Engineer: The target is nucleoside 2-deoxyribosyltransferase: MTRLRIYTASKLHHAELWRQLRQDWPEFDWVSRWPTEHCGNIPDSDTFARWFWMQDIEDVSRCDVCVVFAVGDDHLRGALIEVGAAIALHKTVIVLGQHEDYGTWQWHSSVRRVRDLDELRTTLNLLAKHGVRGFAA

The starting nanobody, numbered sequentially, is: EVQLVESGGGVVQPGGSLRLSCVASRITKPLQIMAWYRQTPGNQRDWLATIYLKGGASYADSVKGRFTVSRDNAKNTVYLQMNSLRPEDTALYYCRDELKGYWGQGTLVTVSS

Backbone model:
């Protein structure tokens, strides 16, 4: 049985959210390694930064769904690059959180919005059951 | 619309302790992700700590080991216990509903001898 594969994008200090969700929501395959492997730490050398970015983009490519936690007045930089990669690779993107101005990328047809963690879990389970292309008439 | 009210700020000597409270109202269920930030004049708000519905928490390096965030869902309240306070902890402290982006009004903490 293959679980829905989820990449998580956010500010680094939210790594604990994703670690808790992978424990609490075992029905999903949490393929983003950054929340556990570098625990939200900023790389302390160019070599580690290069390795982390290669790993993160590989993880995006392996996911079915990219979840981005975006709060309106936060300045996301790296997470938006991951969202752009997910869109280019034809992944479904789910935006968690309220935001004031993240630009027009949010209106891309691959992007969905959820209001809270309960709606996130429900939406992910519907995608796991039916998939973007898994809905049969 | 959520309302957040911080309290517990005041004047304390270096090495002292304070406990901040953030009471949420106009809510139908406990808030899932709550955070504490602080701000000094002329600077952006700095993230300090986040607490999740089930009580897990994360901390900025500058406060880890000195500050503890906790919550009481029955009272719709989040706390920030601040120990070993230093003059550089002097700031306006805010709680925030991280999912909705709402801020409280802030409570002032002054650490001076």
């Amino acid at each position: 049985m293959t679980r829905l594969r989820i990449y998580t994008a956010s500010k680094l200090h939210h790594a604990e959210l994703w670690r808790q969700l992978r424990q609490d929501w075992p029905e999903f395959d949490w393929v983003s390694r950054w929340p556990t492997e570098h625990c939200g730490n900023i790389p302390d050398s160019d070599t580690f930064a290069r390795w982390f970015w290669m790993q993160d983009i590989e993880d995006v490519s392996r996911c079915d769904v990219c979840v981005v936690f975006a709060v309106g007045d936060d300045h996301l930089r790296g997470a938006l690059i991951e969202v752009g990669a997910a869109i280019a690779l034809h992944k479904t993107v789910i935006v968690l959180g309220q935001h004031e101005d993240y630009g027009t990328w949010q209106w891309h047809s691959s992007v969905r919005r959820v209001r809270d963690l309960d709606e996130l879990r429900t939406t992910l389970n519907l995608l796991a059951k039916h998939g973007v292309r898994g809905f049969a008439a | 619309e959520v309302q957040l009210v911080e309290s517990g700020g005041g004047v304390v000597q270096p090495g002292g302790s304070l406990r901040l409270s953030c009471v949420a109202s106009r809510i139908t269920k406990p808030l899932q992700i709550m955070a504490w930030y602080r701000q000094t004049p002329g600077n952006q708000r700095d993230w300090l700590a986040t607490i999740y519905l089930k009580g897990g928490a994360s901390y900025a390096d500058s406060v880890k080991g000195r500050f503890t965030v906790s919550r009481d869902n029955a009272k719709n309240t989040v706390y920030l216990q601040m120990n070993s306070l230093r003059p550089e902890d002097t700031a306006l402290y805010y709680c925030r509903d991280e999912l909705k982006g709402y801020w409280g009004q802030g409570t002032l903490v002054t650490v001076s001898s």

Analyst: Every structure and binding outcome here is a computational prediction rather than a measurement.

Engineer: What happens when the binder's leucine 53 goes to tyrosine and serine 58 to arginine, both in CDR2?

Analyst: The pair is computed to be favorable and becomes the parent. Leu53 has no stable contact, whereas Tyr53 lies against the target's Leu17, Gln20, Leu21 and Leu117 and hydrogen-bonds to Asp24 and the Gln20 backbone. A ring with a polar tip plausibly suits this partly greasy, partly polar surface. Arg58 replaces serine's bond to the backbone of target His13 with packing and a hydrogen bond to that residue. Either mutation could be responsible.

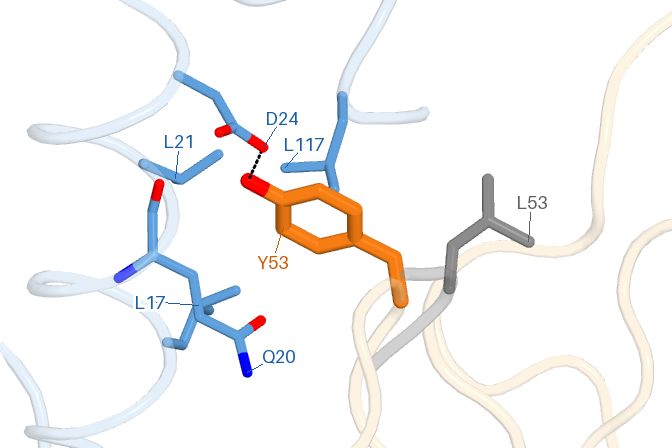
Leucine 53 to tyrosine, with the old side chain gray, the new one orange, and target Leu17, Gln20, Leu21, Asp24 and Leu117 blue. The close-ups each come from a single predicted structure, whose polar contacts are dashed; some don't hold up in repeat predictions, and the text doesn't count them.

Engineer: And arginine 58 back to serine, with glutamate 98 to asparagine in CDR3?

Analyst: The prediction is about level, so the parent stays. Ser58 bonds to the target's His13 backbone again, and Asn98 only grazes target Phe69 and Val71, where glutamate rests on Val71. New contacts from the binder's Trp47 and Tyr52 to His13 may compensate.

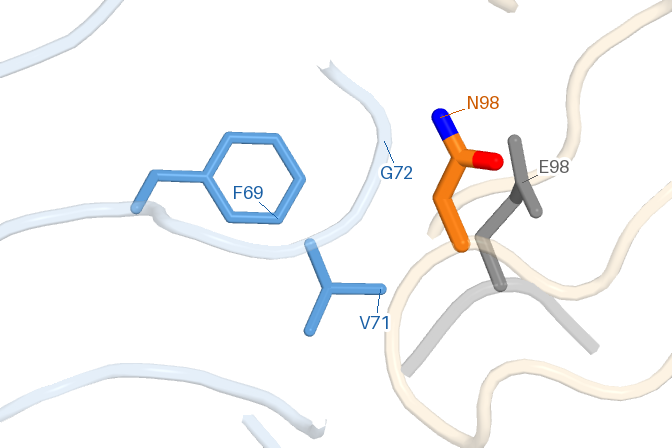
Glutamate 98 to asparagine, near target Phe69, Val71 and Gly72.

Engineer: What about glutamine 32 to arginine in CDR1, with tyrosine 102 to serine in CDR3?

Analyst: That comes out far behind in the prediction. Arg32 gains a salt bridge to target Asp24 but gives up glutamine's hydrogen bonds to Asp118 and the Leu117 backbone. The binder's Tyr53 also loses much of its packing, so arginine may be crowding it. Position 102 has no lasting contact either way, though its mutation cannot be cleared.

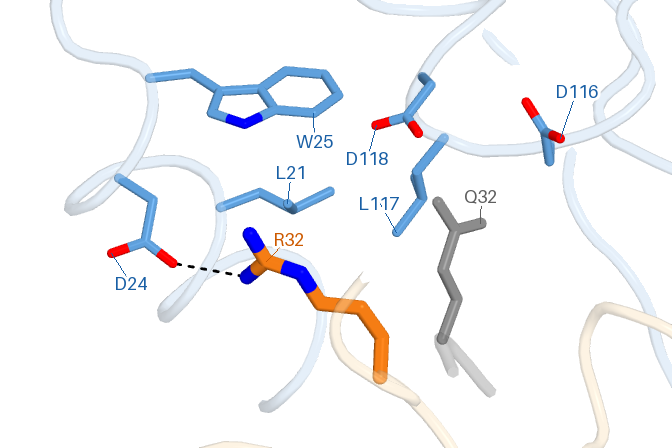
Glutamine 32 to arginine, with target residues including Asp24, Leu117 and Asp118.

Engineer: Take glycine 55 to arginine in CDR2 and leucine 99 to phenylalanine in CDR3.

Analyst: This is a much poorer predicted binder, despite added contacts at both sites. Arg55 reaches the target's Gln23 and Asp24, and Phe99 adds Gly97 and Leu117 to leucine's contacts. However, the binder's Tyr53 loses its hold on target Leu17, Gln20 and Asp24. The extra bulk may disturb the fit.

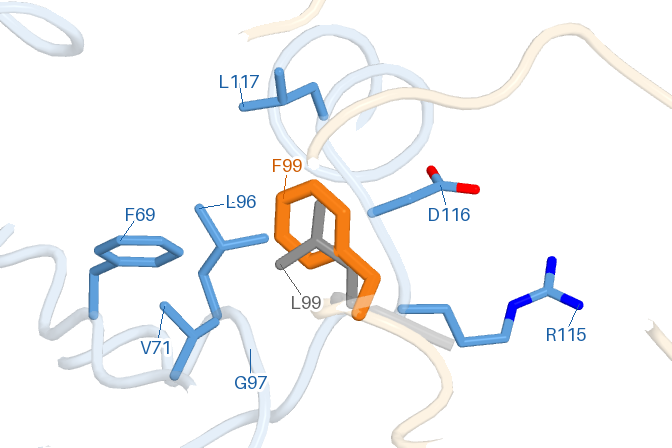
Leucine 99 to phenylalanine, with target residues including Phe69, Leu96 and Asp116.

Engineer: How do proline 30 to lysine in CDR1 and arginine 96 to lysine in CDR3 fare?

Analyst: They come out ahead in the prediction and are carried forward. Neither lysine steadily touches the target, and Arg96 only brushes target Gly72, so direct contacts don't explain it. The binder's Leu99 gains packing on target Gly97 and a backbone bond to Gln98, which may reflect a shift in the loop.

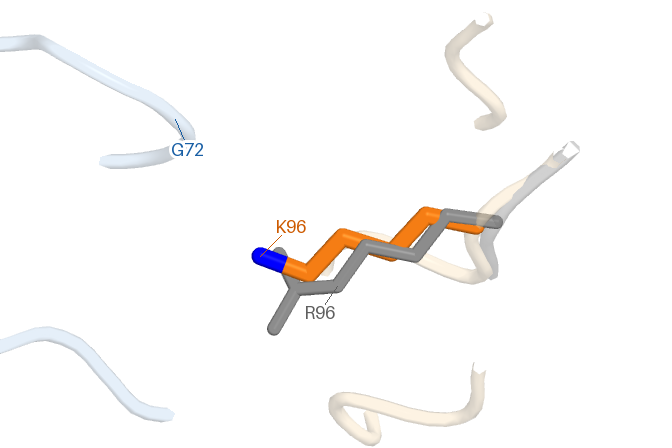
Arginine 96 to lysine, near target Gly72.

Engineer: Next is isoleucine 33 to alanine in CDR1, with arginine 58 to glycine.

Analyst: That is computed to be strongly unfavorable. Ile33 covers the target's Leu17 and Phe69, which alanine is too short to reach, and Gly58 scarcely meets His13. Lost hydrophobic packing is a likely cause, although the mutations aren't separated.

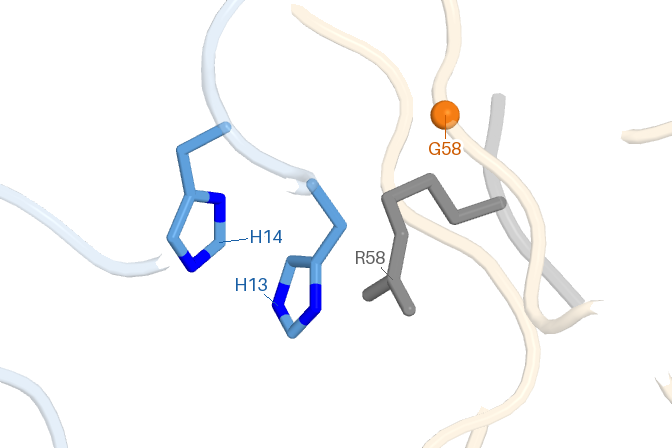
Arginine 58 to glycine, beside target His13 and His14.

Engineer: What does leucine 99 to asparagine do alone?

Analyst: It makes a far poorer predicted binder. Leucine sits against the target's Phe69, Leu96, Gly97 and Asp116, and asparagine keeps only Asp116, also losing the backbone bond to Gln98. A polar amide seems ill suited to this largely hydrophobic patch.

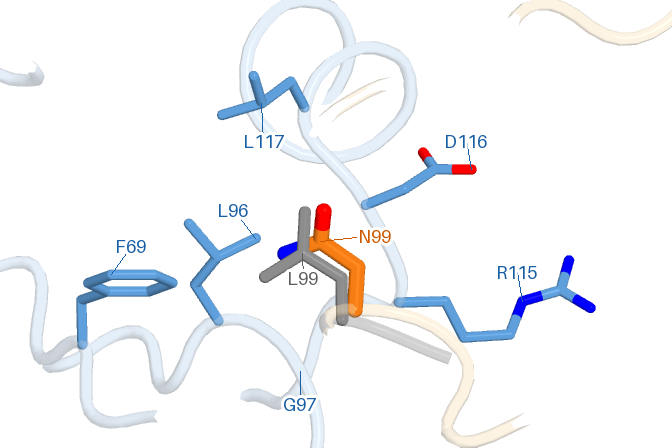
Leucine 99 to asparagine, with target residues including Phe69, Leu96, Gly97 and Asp116.

Engineer: And lysine 100 to arginine, in CDR3?

Analyst: The mutation is computed to be favorable, giving a new parent. Lysine forms a salt bridge with target Asp116, while arginine keeps that and also engages Asp118. Its broad guanidinium group can span neighboring carboxylates, which apparently outweighs losing the backbone bond between binder Leu99 and target Gln98.

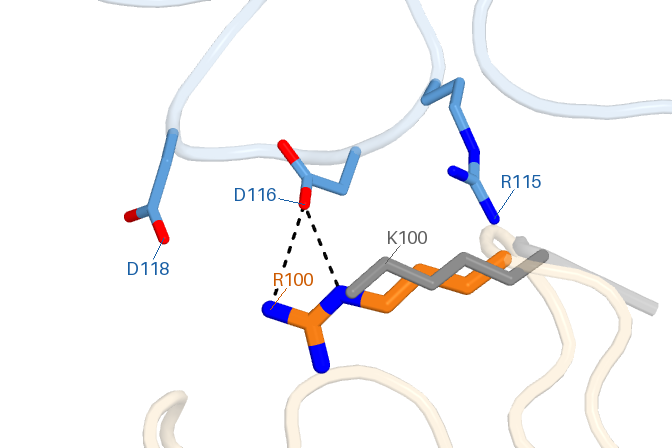
Lysine 100 to arginine, with target Arg115, Asp116 and Asp118.

Engineer: Suppose tyrosine 53 returns to leucine and arginine 58 to serine.

Analyst: The design falls behind in the prediction. Leu53 touches the target's Leu117 and bonds to Gln20 through its backbone, but misses Leu17, Leu21 and Asp24. Ser58 loses the packing on target His13. This fits the gain these positions bring in the first step, again without separating them.

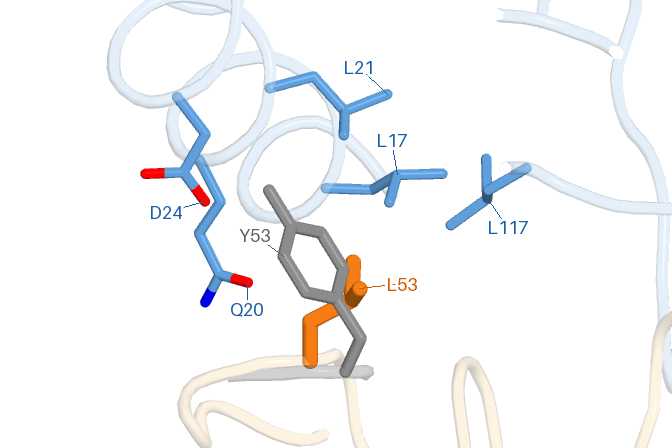
Tyrosine 53 to leucine, with target Leu17, Gln20, Leu21, Asp24 and Leu117.

Engineer: What about tyrosine 102 to phenylalanine?

Analyst: Predicted binding is essentially unchanged, and the parent stays. Here Tyr102 hydrogen-bonds to target Arg115. Removing the hydroxyl ends that contact, so it appears to contribute little.

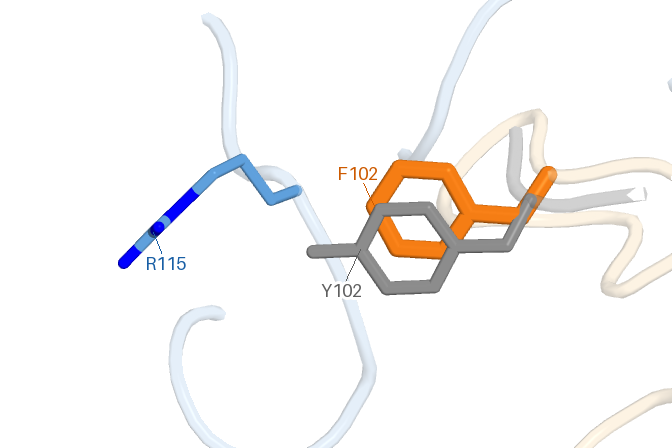
Tyrosine 102 to phenylalanine, beside target Arg115.

Engineer: This step takes lysine 30 back to proline and arginine 58 to serine.

Analyst: The result is a poorer predicted binder. Position 30 stays off the target, and Ser58 still contacts His13. In the binder's CDR3, though, Glu98, Leu99 and Arg100 lose contacts with target Gly72, Gly97 and Asp116, respectively. The cost may be indirect, and either mutation could cause it.

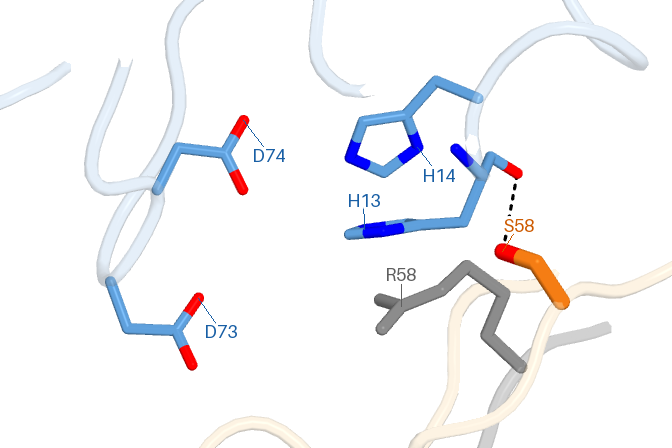
Arginine 58 to serine, with target His13, His14, Asp73 and Asp74.

Engineer: How about isoleucine 33 to serine with tyrosine 53 to serine?

Analyst: Together they come out far behind in the prediction. Neither serine holds a contact, so the target's Leu17, Leu21 and Phe69 lose hydrophobic partners. The binder's Lys54 and Gly55 also loosen from target Asp24 and Gln20. Small polar residues probably leave this surface underfilled.

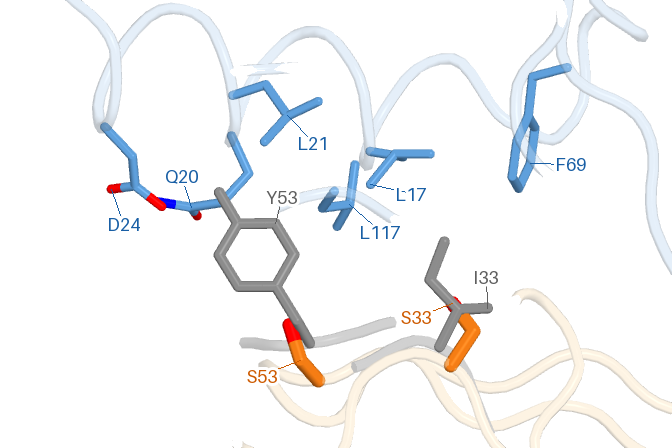
Tyrosine 53 to serine and isoleucine 33 to serine, with target residues including Leu17, Leu21 and Phe69.

Engineer: And lysine 54 to arginine, in CDR2?

Analyst: It is computed to be roughly neutral and isn't kept. Both residues lie on the target's Gln20 and form a salt bridge with Asp24. Arginine adds hydrogen bonds to Gln20 and Gln23 without evident benefit, perhaps because water competes for them.

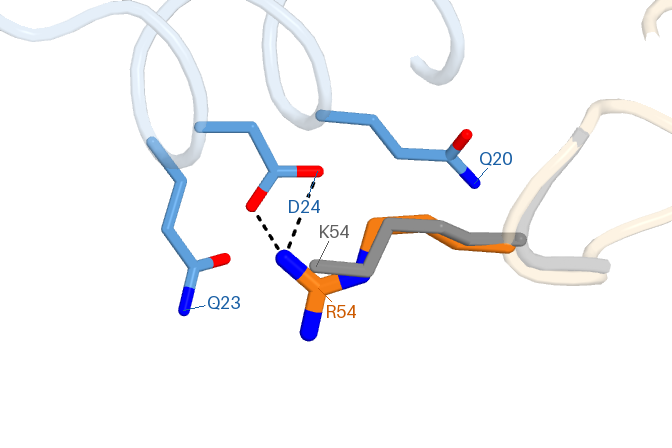
Lysine 54 to arginine, with target Gln20, Gln23 and Asp24.

Engineer: What does tyrosine 53 to tryptophan give?

Analyst: A poorer predicted binder. Tryptophan only skims the target's Gln20 and Asp24, losing tyrosine's packing and hydrogen bonds. The larger ring apparently cannot settle into the same place.

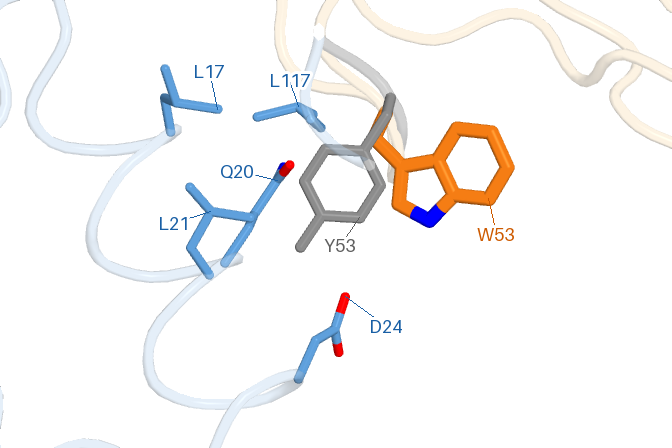
Tyrosine 53 to tryptophan, with target Leu17, Gln20, Leu21, Asp24 and Leu117.

Engineer: Consider tyrosine 52 to phenylalanine with tyrosine 53 to histidine, both in CDR2.

Analyst: The pair is computed to be highly unfavorable. Phe52 keeps target Leu17 and gains Phe69, but loses the hydrogen bond to His14 and the packing on His14 and Glu16. His53 retains only target Leu117. Both losses may matter.

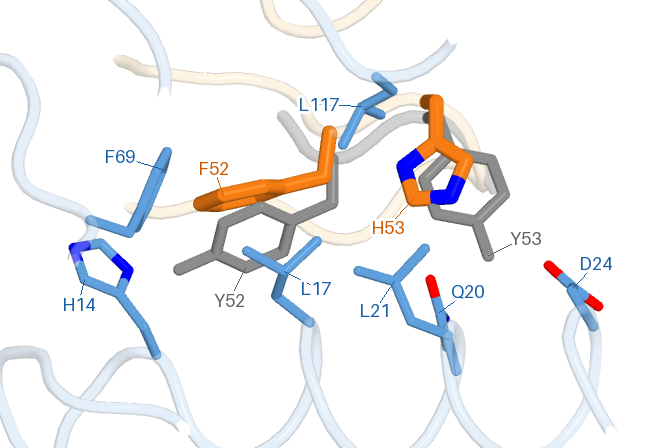
Tyrosine 53 to histidine and tyrosine 52 to phenylalanine, with target residues including His14, Leu17 and Leu117.

Engineer: And tyrosine 53 to proline, with arginine 58 to asparagine?

Analyst: That comes out about even in the prediction, leaving the parent in place. Pro53 makes only glancing contact with the target's Leu17, Gln20 and Leu117, while Asn58 packs against His13 and bonds to its backbone. The binder's Tyr52 and Lys54 gain hydrogen bonds, but the contacts don't really explain why losing tyrosine is tolerated here.

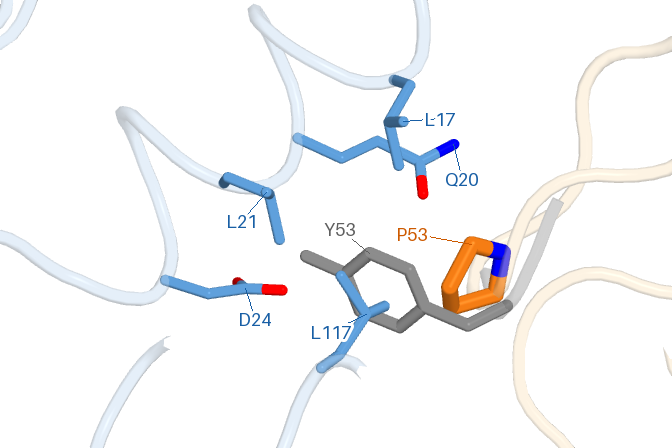
Tyrosine 53 to proline, with target Leu17, Gln20, Leu21, Asp24 and Leu117.

Engineer: What about lysine 54 to histidine?

Analyst: The prediction hardly moves, so the parent stands. Histidine stays on target Gln20 but loses the salt bridge to Asp24. Since lysine, arginine and histidine fare alike, that charge pair seems dispensable.

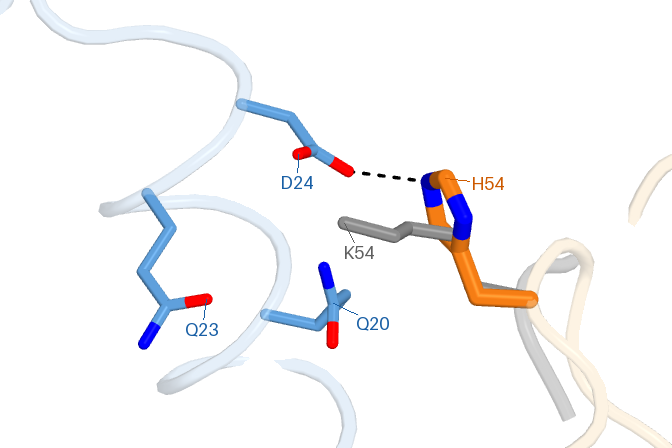
Lysine 54 to histidine, with target Gln20, Gln23 and Asp24.

Engineer: And tyrosine 53 to phenylalanine, with glycine 55 to alanine?

Analyst: That comes out behind in the prediction. Phe53 preserves the ring's packing but loses the hydrogen bonds to target Asp24 and Gln20, and Ala55 loses glycine's backbone bond to Gln20. The missing hydroxyl, the added methyl or both could be responsible.

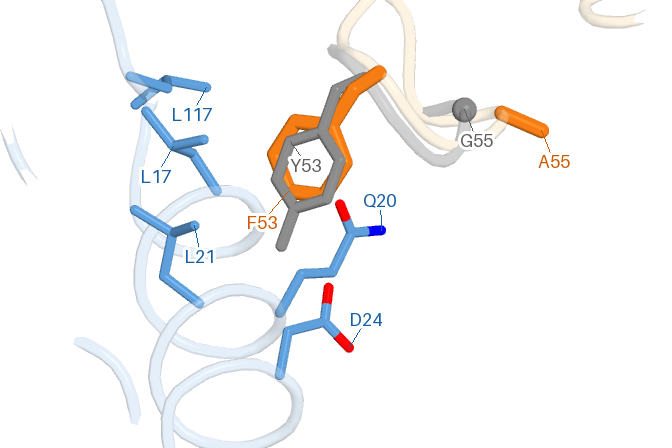
Tyrosine 53 to phenylalanine and glycine 55 to alanine, with target residues including Gln20 and Asp24.

Engineer: Which design is best overall?

Analyst: The parent from the eighth step, a far better predicted binder than the start, with a confidently modelled interface. It carries proline 30 to lysine, leucine 53 to tyrosine, serine 58 to arginine, arginine 96 to lysine and lysine 100 to arginine.

Its sequence is: EVQLVESGGGVVQPGGSLRLSCVASRITKKLQIMAWYRQTPGNQRDWLATIYYKGGARYADSVKGRFTVSRDNAKNTVYLQMNSLRPEDTALYYCKDELRGYWGQGTLVTVSS

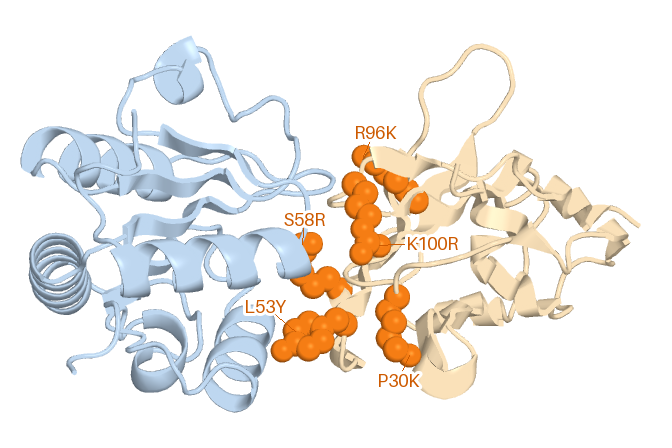
The final complex, with the target pale blue, the binder pale orange and side chains that differ from the start as orange spheres.

Engineer: What does this target want from a binder?

Analyst: The predictions favor hydrophobic cover with well-placed polar groups around it. The clearest single-mutation evidence supports the binder's Leu99 against target Phe69 and Leu96, Arg100 across Asp116 and Asp118, and tyrosine over tryptophan at 53, between Leu17, Leu21 and Asp24. Paired mutations suggest keeping the binder's hydrophobic Ile33, hydrogen-bonding Gln32 and Tyr52, and small Gly55. Positions 54 and 58 accept some substitutions, and 102 can do without its hydroxyl.

The predictions disfavor asparagine at 99, shrinking 33 along with 53 or 58, and added bulk that unseats Tyr53, although proline at 53 is tolerated alongside Asn58. Extra contacts alone do not assure better predicted binding.